# Mutating a nanobody against a Fusobacterium VOC domain-containing protein

The target was a VOC domain-containing protein from Fusobacterium, possibly a single domain of it.

Target sequence: MSIQFKLHHNGCAVKNLEKAIKYYVDVMGYEIYIPPFKFEEENIMVCFLKSPNENVLLELIEGIGDKSPIRKYIKQFNGGVYHSCYQVDDIYKAILYLKKYDFIPLKKKIMENDRYIAKYMLTPDNYLIEFIQVKEGNEL

Starting nanobody, numbered sequentially rather than by an antibody scheme: EVQLVESGGGLVQAGGSLGLSCSASGLTVSTYPMGWYRQAPGKQREFVARILSSGSTKYADTVKGRFTISRDNAKNTVYLQMNSLKPEDTAVYYCSSERGIYGDYWGQGTLVTVSS

Predicted structure:
């Protein structure tokens, strides 16, 4: 097996972040992993939750204003899983591999910060998947 | 606005000890993942230590047993106690708080120089 894909998180578009956090925490037993924060570059509010039983995060995303792609997603689909994120050992090898199977890289270039190297792609069925390579020290 | 301010850096002889502090505003250290990174001249910034809201800690192999991350929730401050310092520990030390894939909040850094 040359490439392993490990589910890292699901990004879920929500209409109201505070209300969504409440029911995931109070009803489903999630715990807050990263409390709500604003990410102005994409006009979103974000919170990461962690299931008590799995090492997979749930990213809750609320759009801010009309410029947010999350607001467009909510208008079209009324909410739901906006994307899934998978961890790979080598993102450049994974992208080359996935292109052979008709995954389509989005126009946005590879994103890199101190924790992750990341790339968005579409499955052949137009499902949005984010791939990340986790830099040393940032494993869950 | 989130602000992280490191202090406590300085010159120390090899084998010595030094304590760093990171004062936070705009976020709560008891609920946000907090960490320390360092960057030596000519090298990439590297992970040193982290502490989660649960109190769970993790350390880079190069500092295990010598460094301890801790926090004081009442002062909204995170600490890095550095013992048995080596010249290889010379770096600018940065406090951080994780935002997942969206990048961290970072402080401005504090310089630690370990002389032989």
């Amino acid at each position: 097996m040359s490439i392993q894909f490990k589910l890292h998180h699901n990004g879920c578009a929500v209409k109201n972040l505070e209300k969504a956090i409440k029911y995931y925490v109070d009803v489903m037993g999630y715990e807050i992993y990263i409390p709500p924060f604003k990410f102005e570059e994409e006009n979103i509010m974000v919170c990461f939750l962690k299931s008590p039983n799995e090492n997979v995060l749930l990213e809750l995303i609320e759009g801010i204003g009309d410029k947010s792609p999350i607001r467009k997603y909510i208008k079209q689909f009324n909410g739901g899983v906006y994307h899934s994120c998978y961890q790979v050992d080598d993102i450049y090898k994974a992208i080359l591999y996935l292109k052979k199977y008709d995954f389509i890289p989005l126009k946005k270039k590879i994103m890199e910060n101190d924790r992750y190297i990341a790339k968005y792609m579409l499955t052949p069925d137009n499902y949005l998947i984010e791939f990340i390579q986790v830099k040393e020290g940032n494993e869950l | 606005e989130v602000q992280l301010v490191e202090s406590g850096g300085g010159l120390v002889q090899a084998g010595g000890s030094l304590g760093l502090s990171c004062s936070a505003s705009g976020l709560t250290v008891s609920t946000y993942p907090m960490g320390w990174y360092r960057q030596a001249p000519g090298k990439q910034r590297e992970f040193v230590a982290r502490i989660l809201s649960s109190g769970s800690t993790k350390y880079a192999d190069t500092v295990k047993g010598r460094f301890t991350i801790s926090r004081d929730n009442a002062k909204n401050t995170v600490y890095l106690q550095m013992n048995s310092l080596k010249p290889e520990d010379t770096a600018v030390y940065y406090c951080s708080s994780e935002r997942g894939i969206y990048g961290d909040y970072w402080g401005q850094g504090t310089l630690v120089t370990v002389s032989s």

All structures and binding effects described here were predicted by computation, and none was measured.

## Round 1: Thr31→Ile and Ile101→Tyr

The binder's Thr31, in CDR1, grazed target Tyr33 and Pro35, while Ile101, in CDR3, packed against target Tyr116 and hydrogen-bonded through its backbone to Asn113. Predicted binding was greatly reduced, and no reliable pose emerged. Tyrosine may have been too bulky beside target Tyr116.

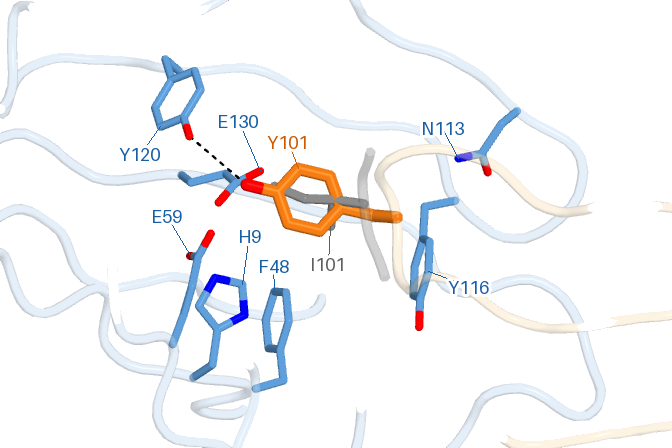
Ile101→Tyr is shown with the old side chain gray, the new one orange, and target residues including Asn113 and Tyr116 blue. In every panel, a dashed line is a polar contact in that particular model; the text follows the consensus of the predictions, so the two can differ.

## Round 2: Ile101→Phe and Asp104→Asn

In CDR3, Ile101 lay against target Tyr116, and Asp104 formed a salt bridge with target Arg115. The variant was predicted to bind far worse and could not be placed confidently. Either the rigid ring or the lost negative charge could have been responsible.

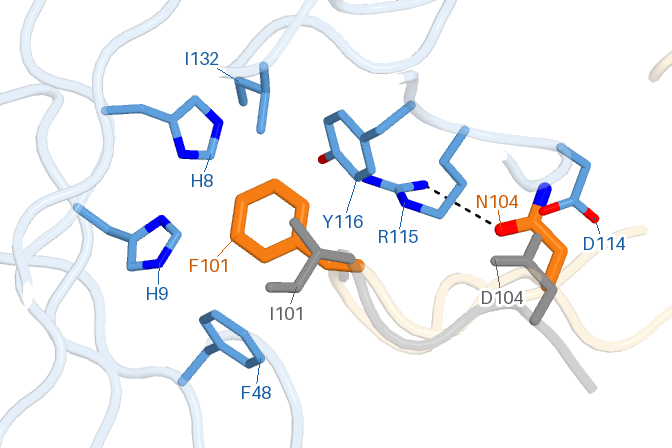
Ile101→Phe and Asp104→Asn appear with target Arg115 and Tyr116.

## Round 3: Leu52→Phe and Asp104→Asn

Leu52, in CDR2, brushed target Tyr33, while Asp104 paired with target Arg115. The result was a predicted loss, though a less severe one. The pose was uncertain, but neutral asparagine cannot preserve a salt bridge, which suggested one cause.

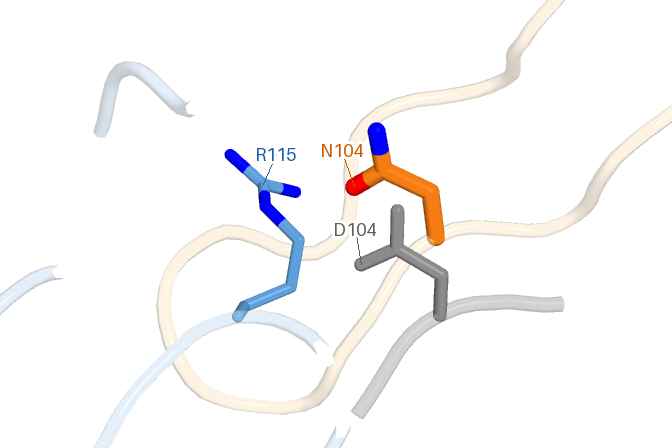
Asp104→Asn appears with target Arg115.

## Round 4: Arg99→Phe and Gly103→Thr

Within CDR3, Arg99 rested on target Phe37, and Gly103 lightly touched target Asn113. The pair was predicted to be very harmful, leaving no dependable pose. Replacing flexible glycine with branched threonine may have strained the loop.

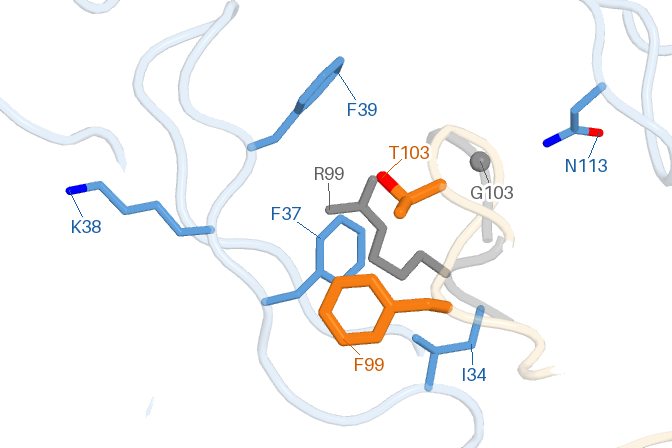
Arg99→Phe and Gly103→Thr appear with target Phe37 and Asn113.

## Round 5: Tyr32→Ile and Tyr102→Val

CDR1's Tyr32 contacted target Ile34 and Pro35 and hydrogen-bonded to the Pro36 backbone. CDR3's Tyr102 sat among target Phe37, Phe39, Ile44, Val46 and Phe48, hydrogen-bonding to Glu59. The variant was expected to be a much weaker binder, with no trustworthy pose. Valine probably underfilled this hydrophobic pocket, and both mutations removed a hydroxyl.

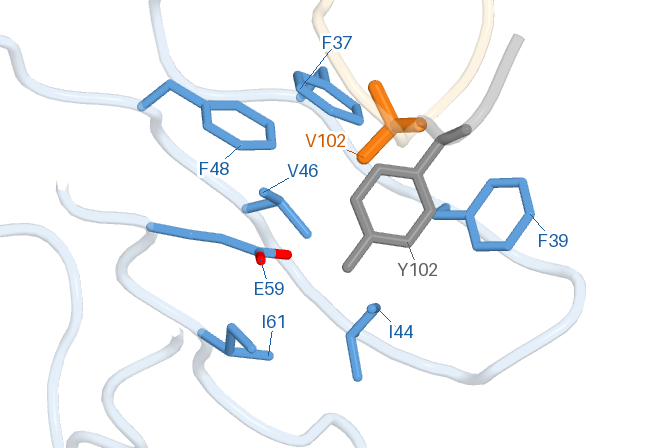
Tyr102→Val is overlaid on the parent's pose, with target Phe37, Phe39, Phe48 and Glu59.

## Round 6: Thr31→Ile and Arg99→Gln

Binder Thr31 skimmed target Tyr33 and Pro35, and binder Arg99 leaned on target Phe37. A large predicted loss followed. No convincing pose was found, and these few contacts did not explain the result.

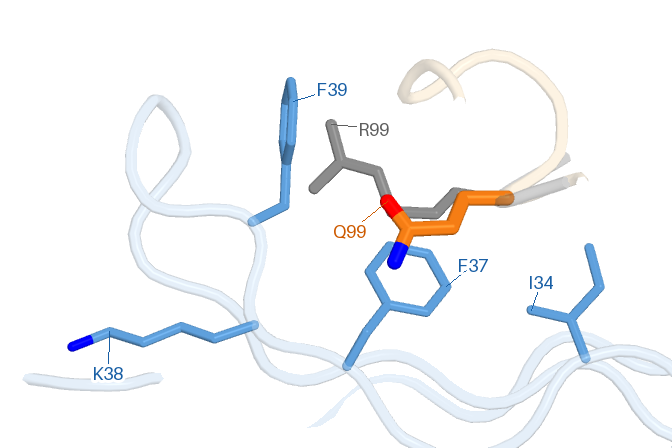
Arg99→Gln appears with target Ile34 and Phe37.

## Round 7: Arg50→Leu and Asp104→Glu

CDR2's Arg50 made marginal contact with target Tyr33 and Glu139, while Asp104 bridged to target Arg115. Predicted binding was sharply reduced, and the pose was unresolved. Since glutamate kept the negative charge, losing arginine near the acidic Glu139 seemed the likelier cause, though it was not tested alone.

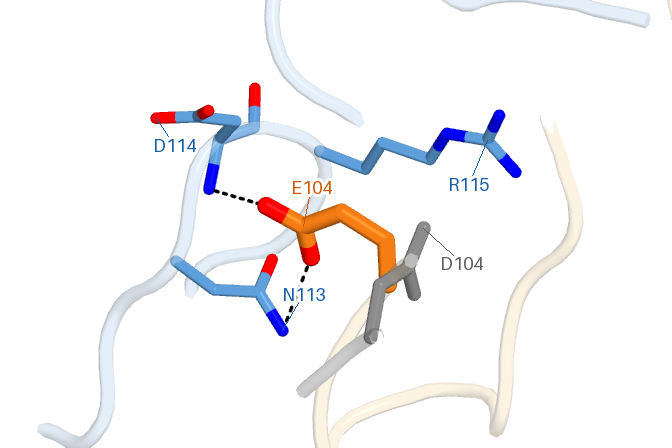
Asp104→Glu appears with target Asn113, Asp114 and Arg115.

## Round 8: Thr31→Phe and Gly100→Val

Binder Thr31 bordered target Tyr33 and Pro35, and CDR3's Gly100 only just reached target Ile34, Phe48, Asn113, Arg115 and Tyr116. This variant was predicted to bind much worse and lacked a reliable pose. Valine's branch next to the backbone may have fitted poorly, or position 31 may have disfavored larger hydrophobic residues.

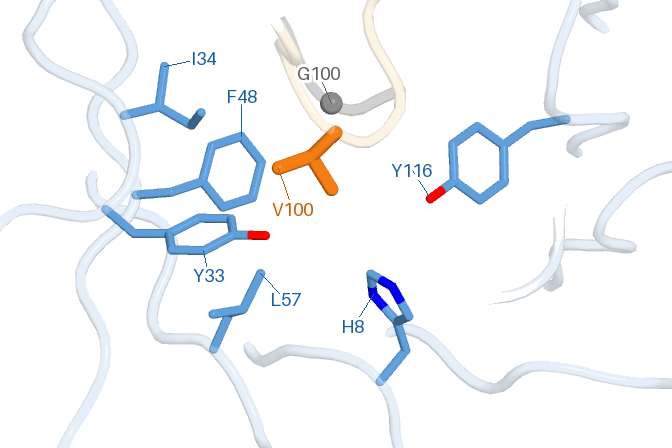
Gly100→Val appears with target Ile34, Phe48 and Tyr116.

## Round 9: Glu98→Ala and Gly100→Met

CDR3's Glu98 touched target Ile34, formed a salt bridge with Arg115 and hydrogen-bonded to Tyr116. Binder Gly100 made only glancing contacts nearby. Predicted binding was improved, and this variant replaced the starting design as the parent sequence.

Met100 packed against target Ile34, Phe48, Leu57 and Tyr116, while Ala98 still touched target Arg115. Binder Ser96 gained a hydrogen bond to that arginine, and binder Tyr32 lost its bond to target Pro36. Flexible methionine plausibly suited the hydrophobic patch, and alanine may have relieved crowding or avoided burying a charge.

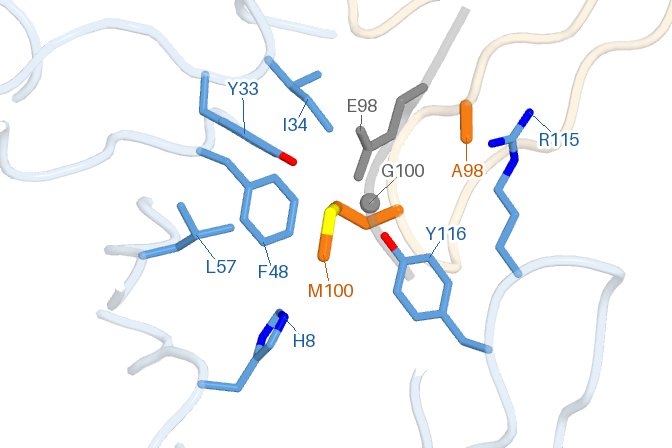
Glu98→Ala and Gly100→Met appear with target Ile34, Phe48, Leu57, Arg115 and Tyr116.

## Round 10: Met100→Gly and Asp104→Glu

Binder Met100 occupied that patch, and Asp104 touched target Asn113 and bridged to Arg115. The pair produced a predicted gain and became the parent sequence.

Gly100 gave up the packing, but Glu104 kept the salt bridge and added a hydrogen bond to the backbone of target Asp114, despite their like charges. Binder Ser53 also bonded to the backbone of target Ile32. Glutamate's longer reach may have outweighed the loss of methionine.

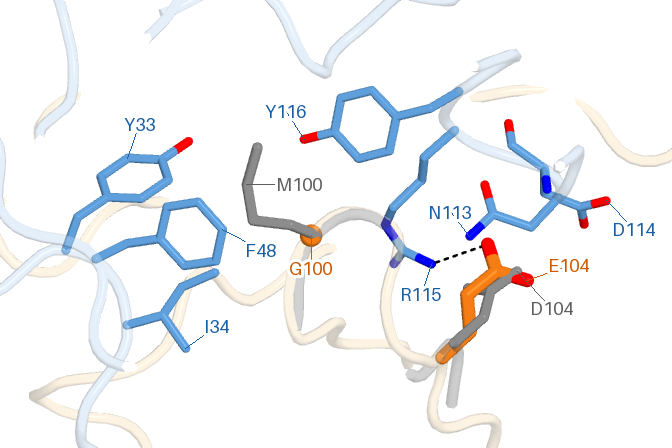
Met100→Gly and Asp104→Glu appear with target Ile34, Asp114 and Arg115.

## Round 11: Leu52→Met and Gly100→Thr

Binder Leu52 now packed against target Tyr33, and Gly100 grazed target Ile34, Asn113 and Tyr116. The mutations were predicted to be very harmful, with no credible pose. Threonine branches next to the backbone as valine does, so it may have been similarly awkward.

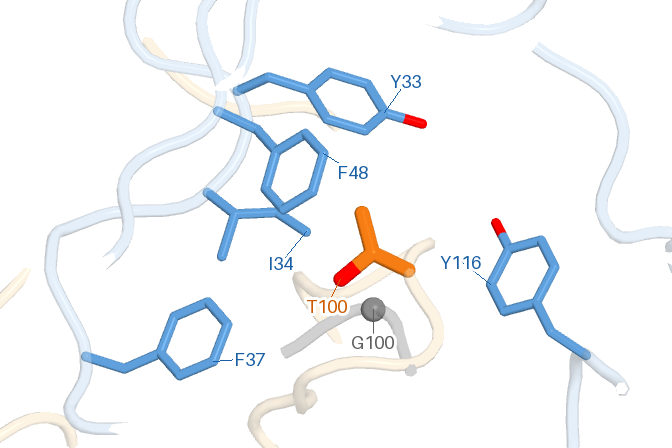
Gly100→Thr appears with target Ile34, Phe48 and Tyr116.

## Round 12: Ser97→Tyr and Ala98→Trp

In CDR3, Ser97 brushed target Arg115, and Ala98 rested against it. Predicted binding was greatly reduced. Tyr97 scarcely reached target Phe37, whereas Trp98 contacted target Ile34, Arg115 and Leu140. The added contacts did not explain the loss, although two large rings may have distorted the loop.

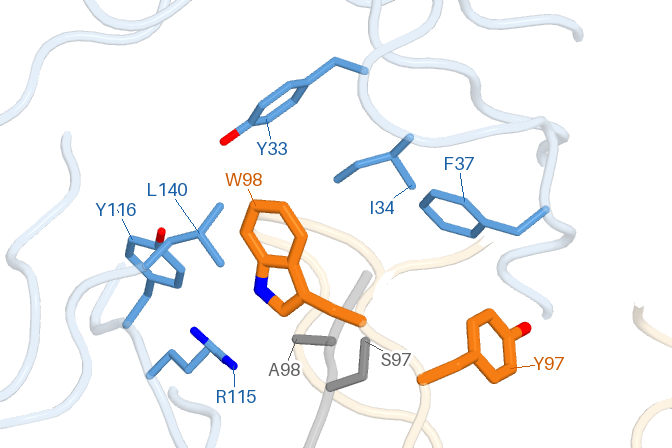
Ser97→Tyr and Ala98→Trp appear with target Ile34, Phe37, Arg115 and Leu140.

## Round 13: Arg99→Leu and Gly100→Met

Binder Arg99 lay against target Ile34 and Phe37, while Gly100 hardly engaged the hydrophobic patch. The variant was expected to be a stronger binder and became the parent sequence.

Leu99 kept the contact with target Phe37. Met100 again packed against target Ile34, Phe48, Leu57 and Tyr116, and its backbone hydrogen-bonded to Asn113. Both nonpolar side chains probably suited this surface, but their contributions could not be separated.

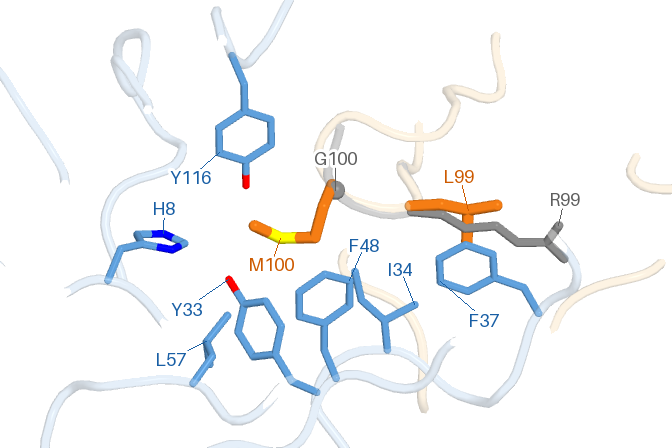
Arg99→Leu and Gly100→Met appear with target Ile34, Phe37, Phe48, Leu57 and Tyr116.

## Round 14: Ala98→Gln and Glu104→Trp

Binder Ala98 touched target Arg115, and Glu104 engaged target Asn113, Asp114 and Arg115. The predicted loss was large, and the pose was uncertain. Tryptophan could not supply the salt bridge, and glutamine may have crowded position 98.

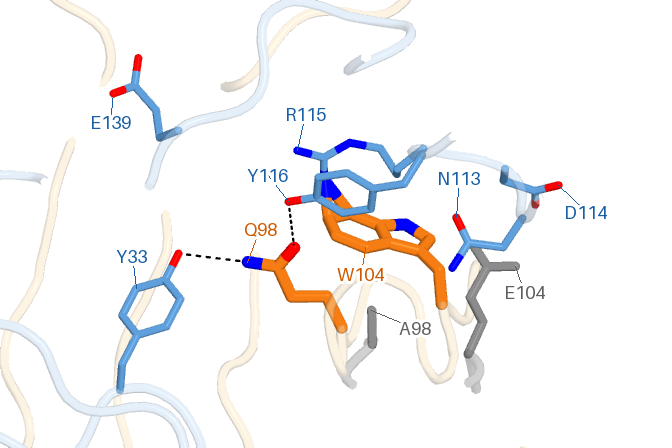
Ala98→Gln and Glu104→Trp appear with target Asn113, Asp114 and Arg115.

## Round 15: Ala98→Met and Tyr102→Trp

Binder Ala98 adjoined target Arg115, while Tyr102 filled the aromatic pocket and bonded to target Glu59. The variant was predicted to bind far worse and could not be positioned reliably. Either larger side chain may have exceeded the available space.

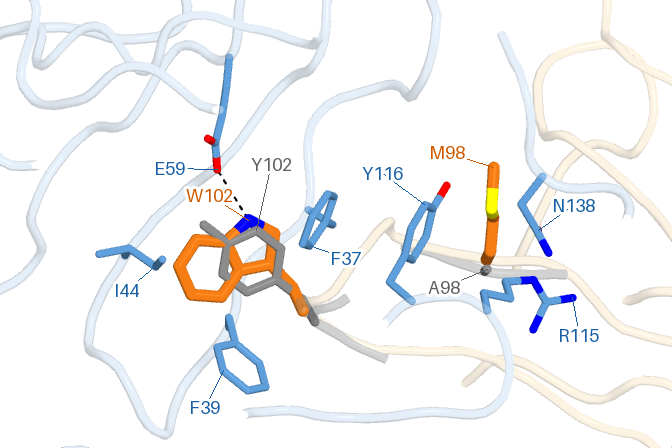
Ala98→Met and Tyr102→Trp appear with target Phe37, Glu59 and Arg115.

## Round 16: Ser96→His and Leu99→Pro

In CDR3, Ser96 hydrogen-bonded to target Arg115, and Leu99 contacted target Phe37. The pair was predicted to be very harmful, and no dependable pose emerged. Histidine may have disrupted the hydrogen bond, or proline may have bent the loop unfavorably.

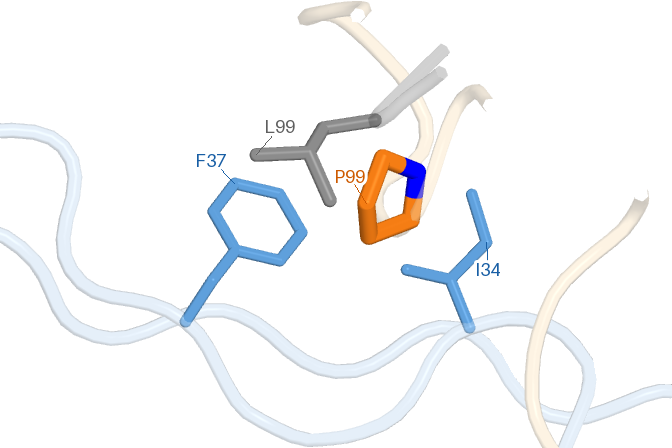
Leu99→Pro is overlaid on the parent's pose, with target Ile34 and Phe37.

## Round 17: Ala98→Leu and Tyr102→Leu

Binder Ala98 sat against target Arg115, and Tyr102 reached through its pocket to target Glu59. The variant was expected to be a much weaker binder.

Leu98 still touched target Arg115. Leu102 retained target Phe37, Phe39, Val46 and Phe48 but lost Ile44 and Glu59. In the binder's framework, Arg45 lost its salt bridge to target Asp114, and Tyr37 its contacts with target Arg115 and Asn138. Hydrophobicity alone may have been insufficient at position 102.

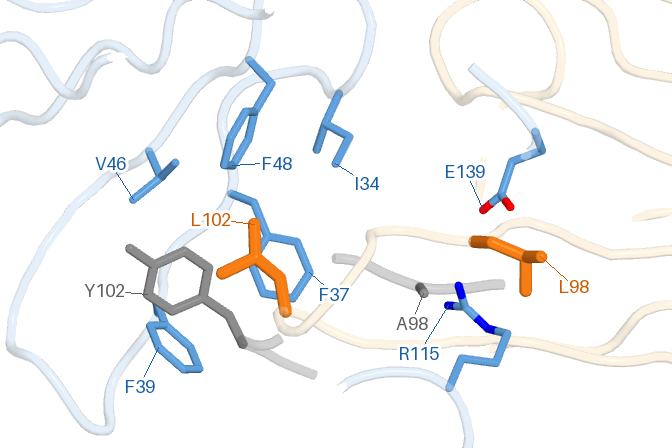
Ala98→Leu and Tyr102→Leu appear with target Phe37, Phe39, Phe48 and Arg115.

## Round 18: Ala98→Trp and Tyr102→Trp

These mutations again replaced the binder's alanine beside target Arg115 and its pocket tyrosine. Predicted binding was greatly reduced.

Trp98 hydrogen-bonded to target Tyr33 and contacted Arg115 and Glu139, while binder Lys58 lost its salt bridge to that glutamate. Trp102 kept only target Phe37, Phe39 and Phe48. The new contacts apparently did not compensate for those lost.

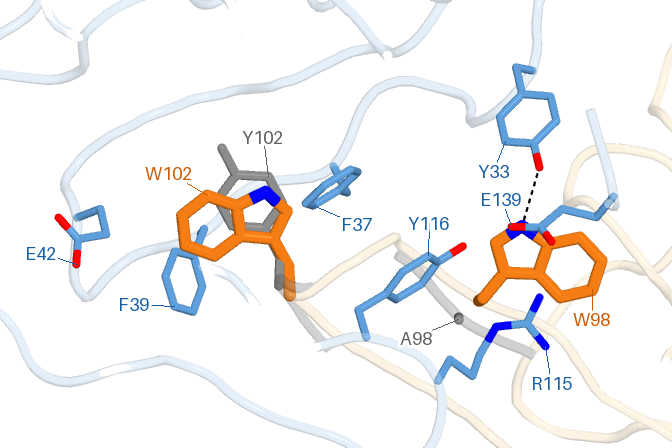
Ala98→Trp and Tyr102→Trp appear with target Tyr33, Phe37, Arg115 and Glu139.

## What the target wanted from a binder

The best design came from round 13 and was predicted to bind far better than the starting nanobody. It carried Glu98→Ala, Arg99→Leu, Gly100→Met and Asp104→Glu.

Final sequence: EVQLVESGGGLVQAGGSLGLSCSASGLTVSTYPMGWYRQAPGKQREFVARILSSGSTKYADTVKGRFTISRDNAKNTVYLQMNSLKPEDTAVYYCSSALMIYGEYWGQGTLVTVSS

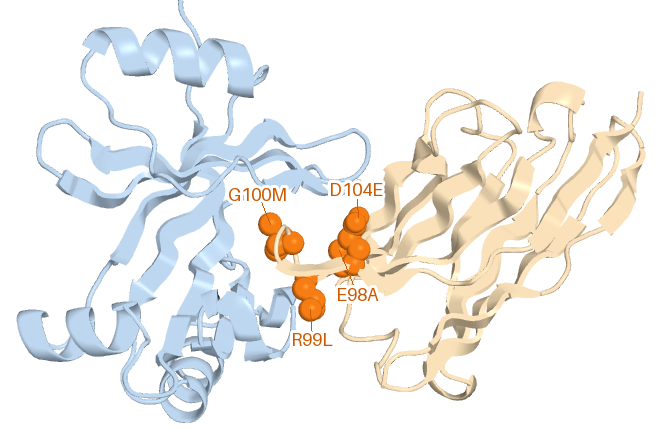
The final complex is shown with the target pale blue, the binder pale orange, and side chains differing from the start as orange spheres.

The predictions favored a CDR3 with hydrophobic residues at its center. Tyrosine at 102 matched the target's aromatic pocket and reached its Glu59. Leucine at 99 covered target Phe37, methionine at 100 filled the patch around target Phe48 and Leu57, and isoleucine at 101 lay against target Met111 and Tyr116.

Around target Arg115, they favored serine at binder position 96, a small alanine at 98 and an acidic glutamate at 104. Outside CDR3, binder Tyr37, Arg45, Arg50 and Lys58 supplied polar contacts to target Asp114 and the Gly137–Glu139 stretch.

The predictions disfavored variants that replaced the binder's Tyr102, removed the charge at 104, enlarged Ala98 or Thr31, or put an aromatic ring at 101 or valine or threonine at 100. Because mutations always came in pairs, each single-position preference remained an inference.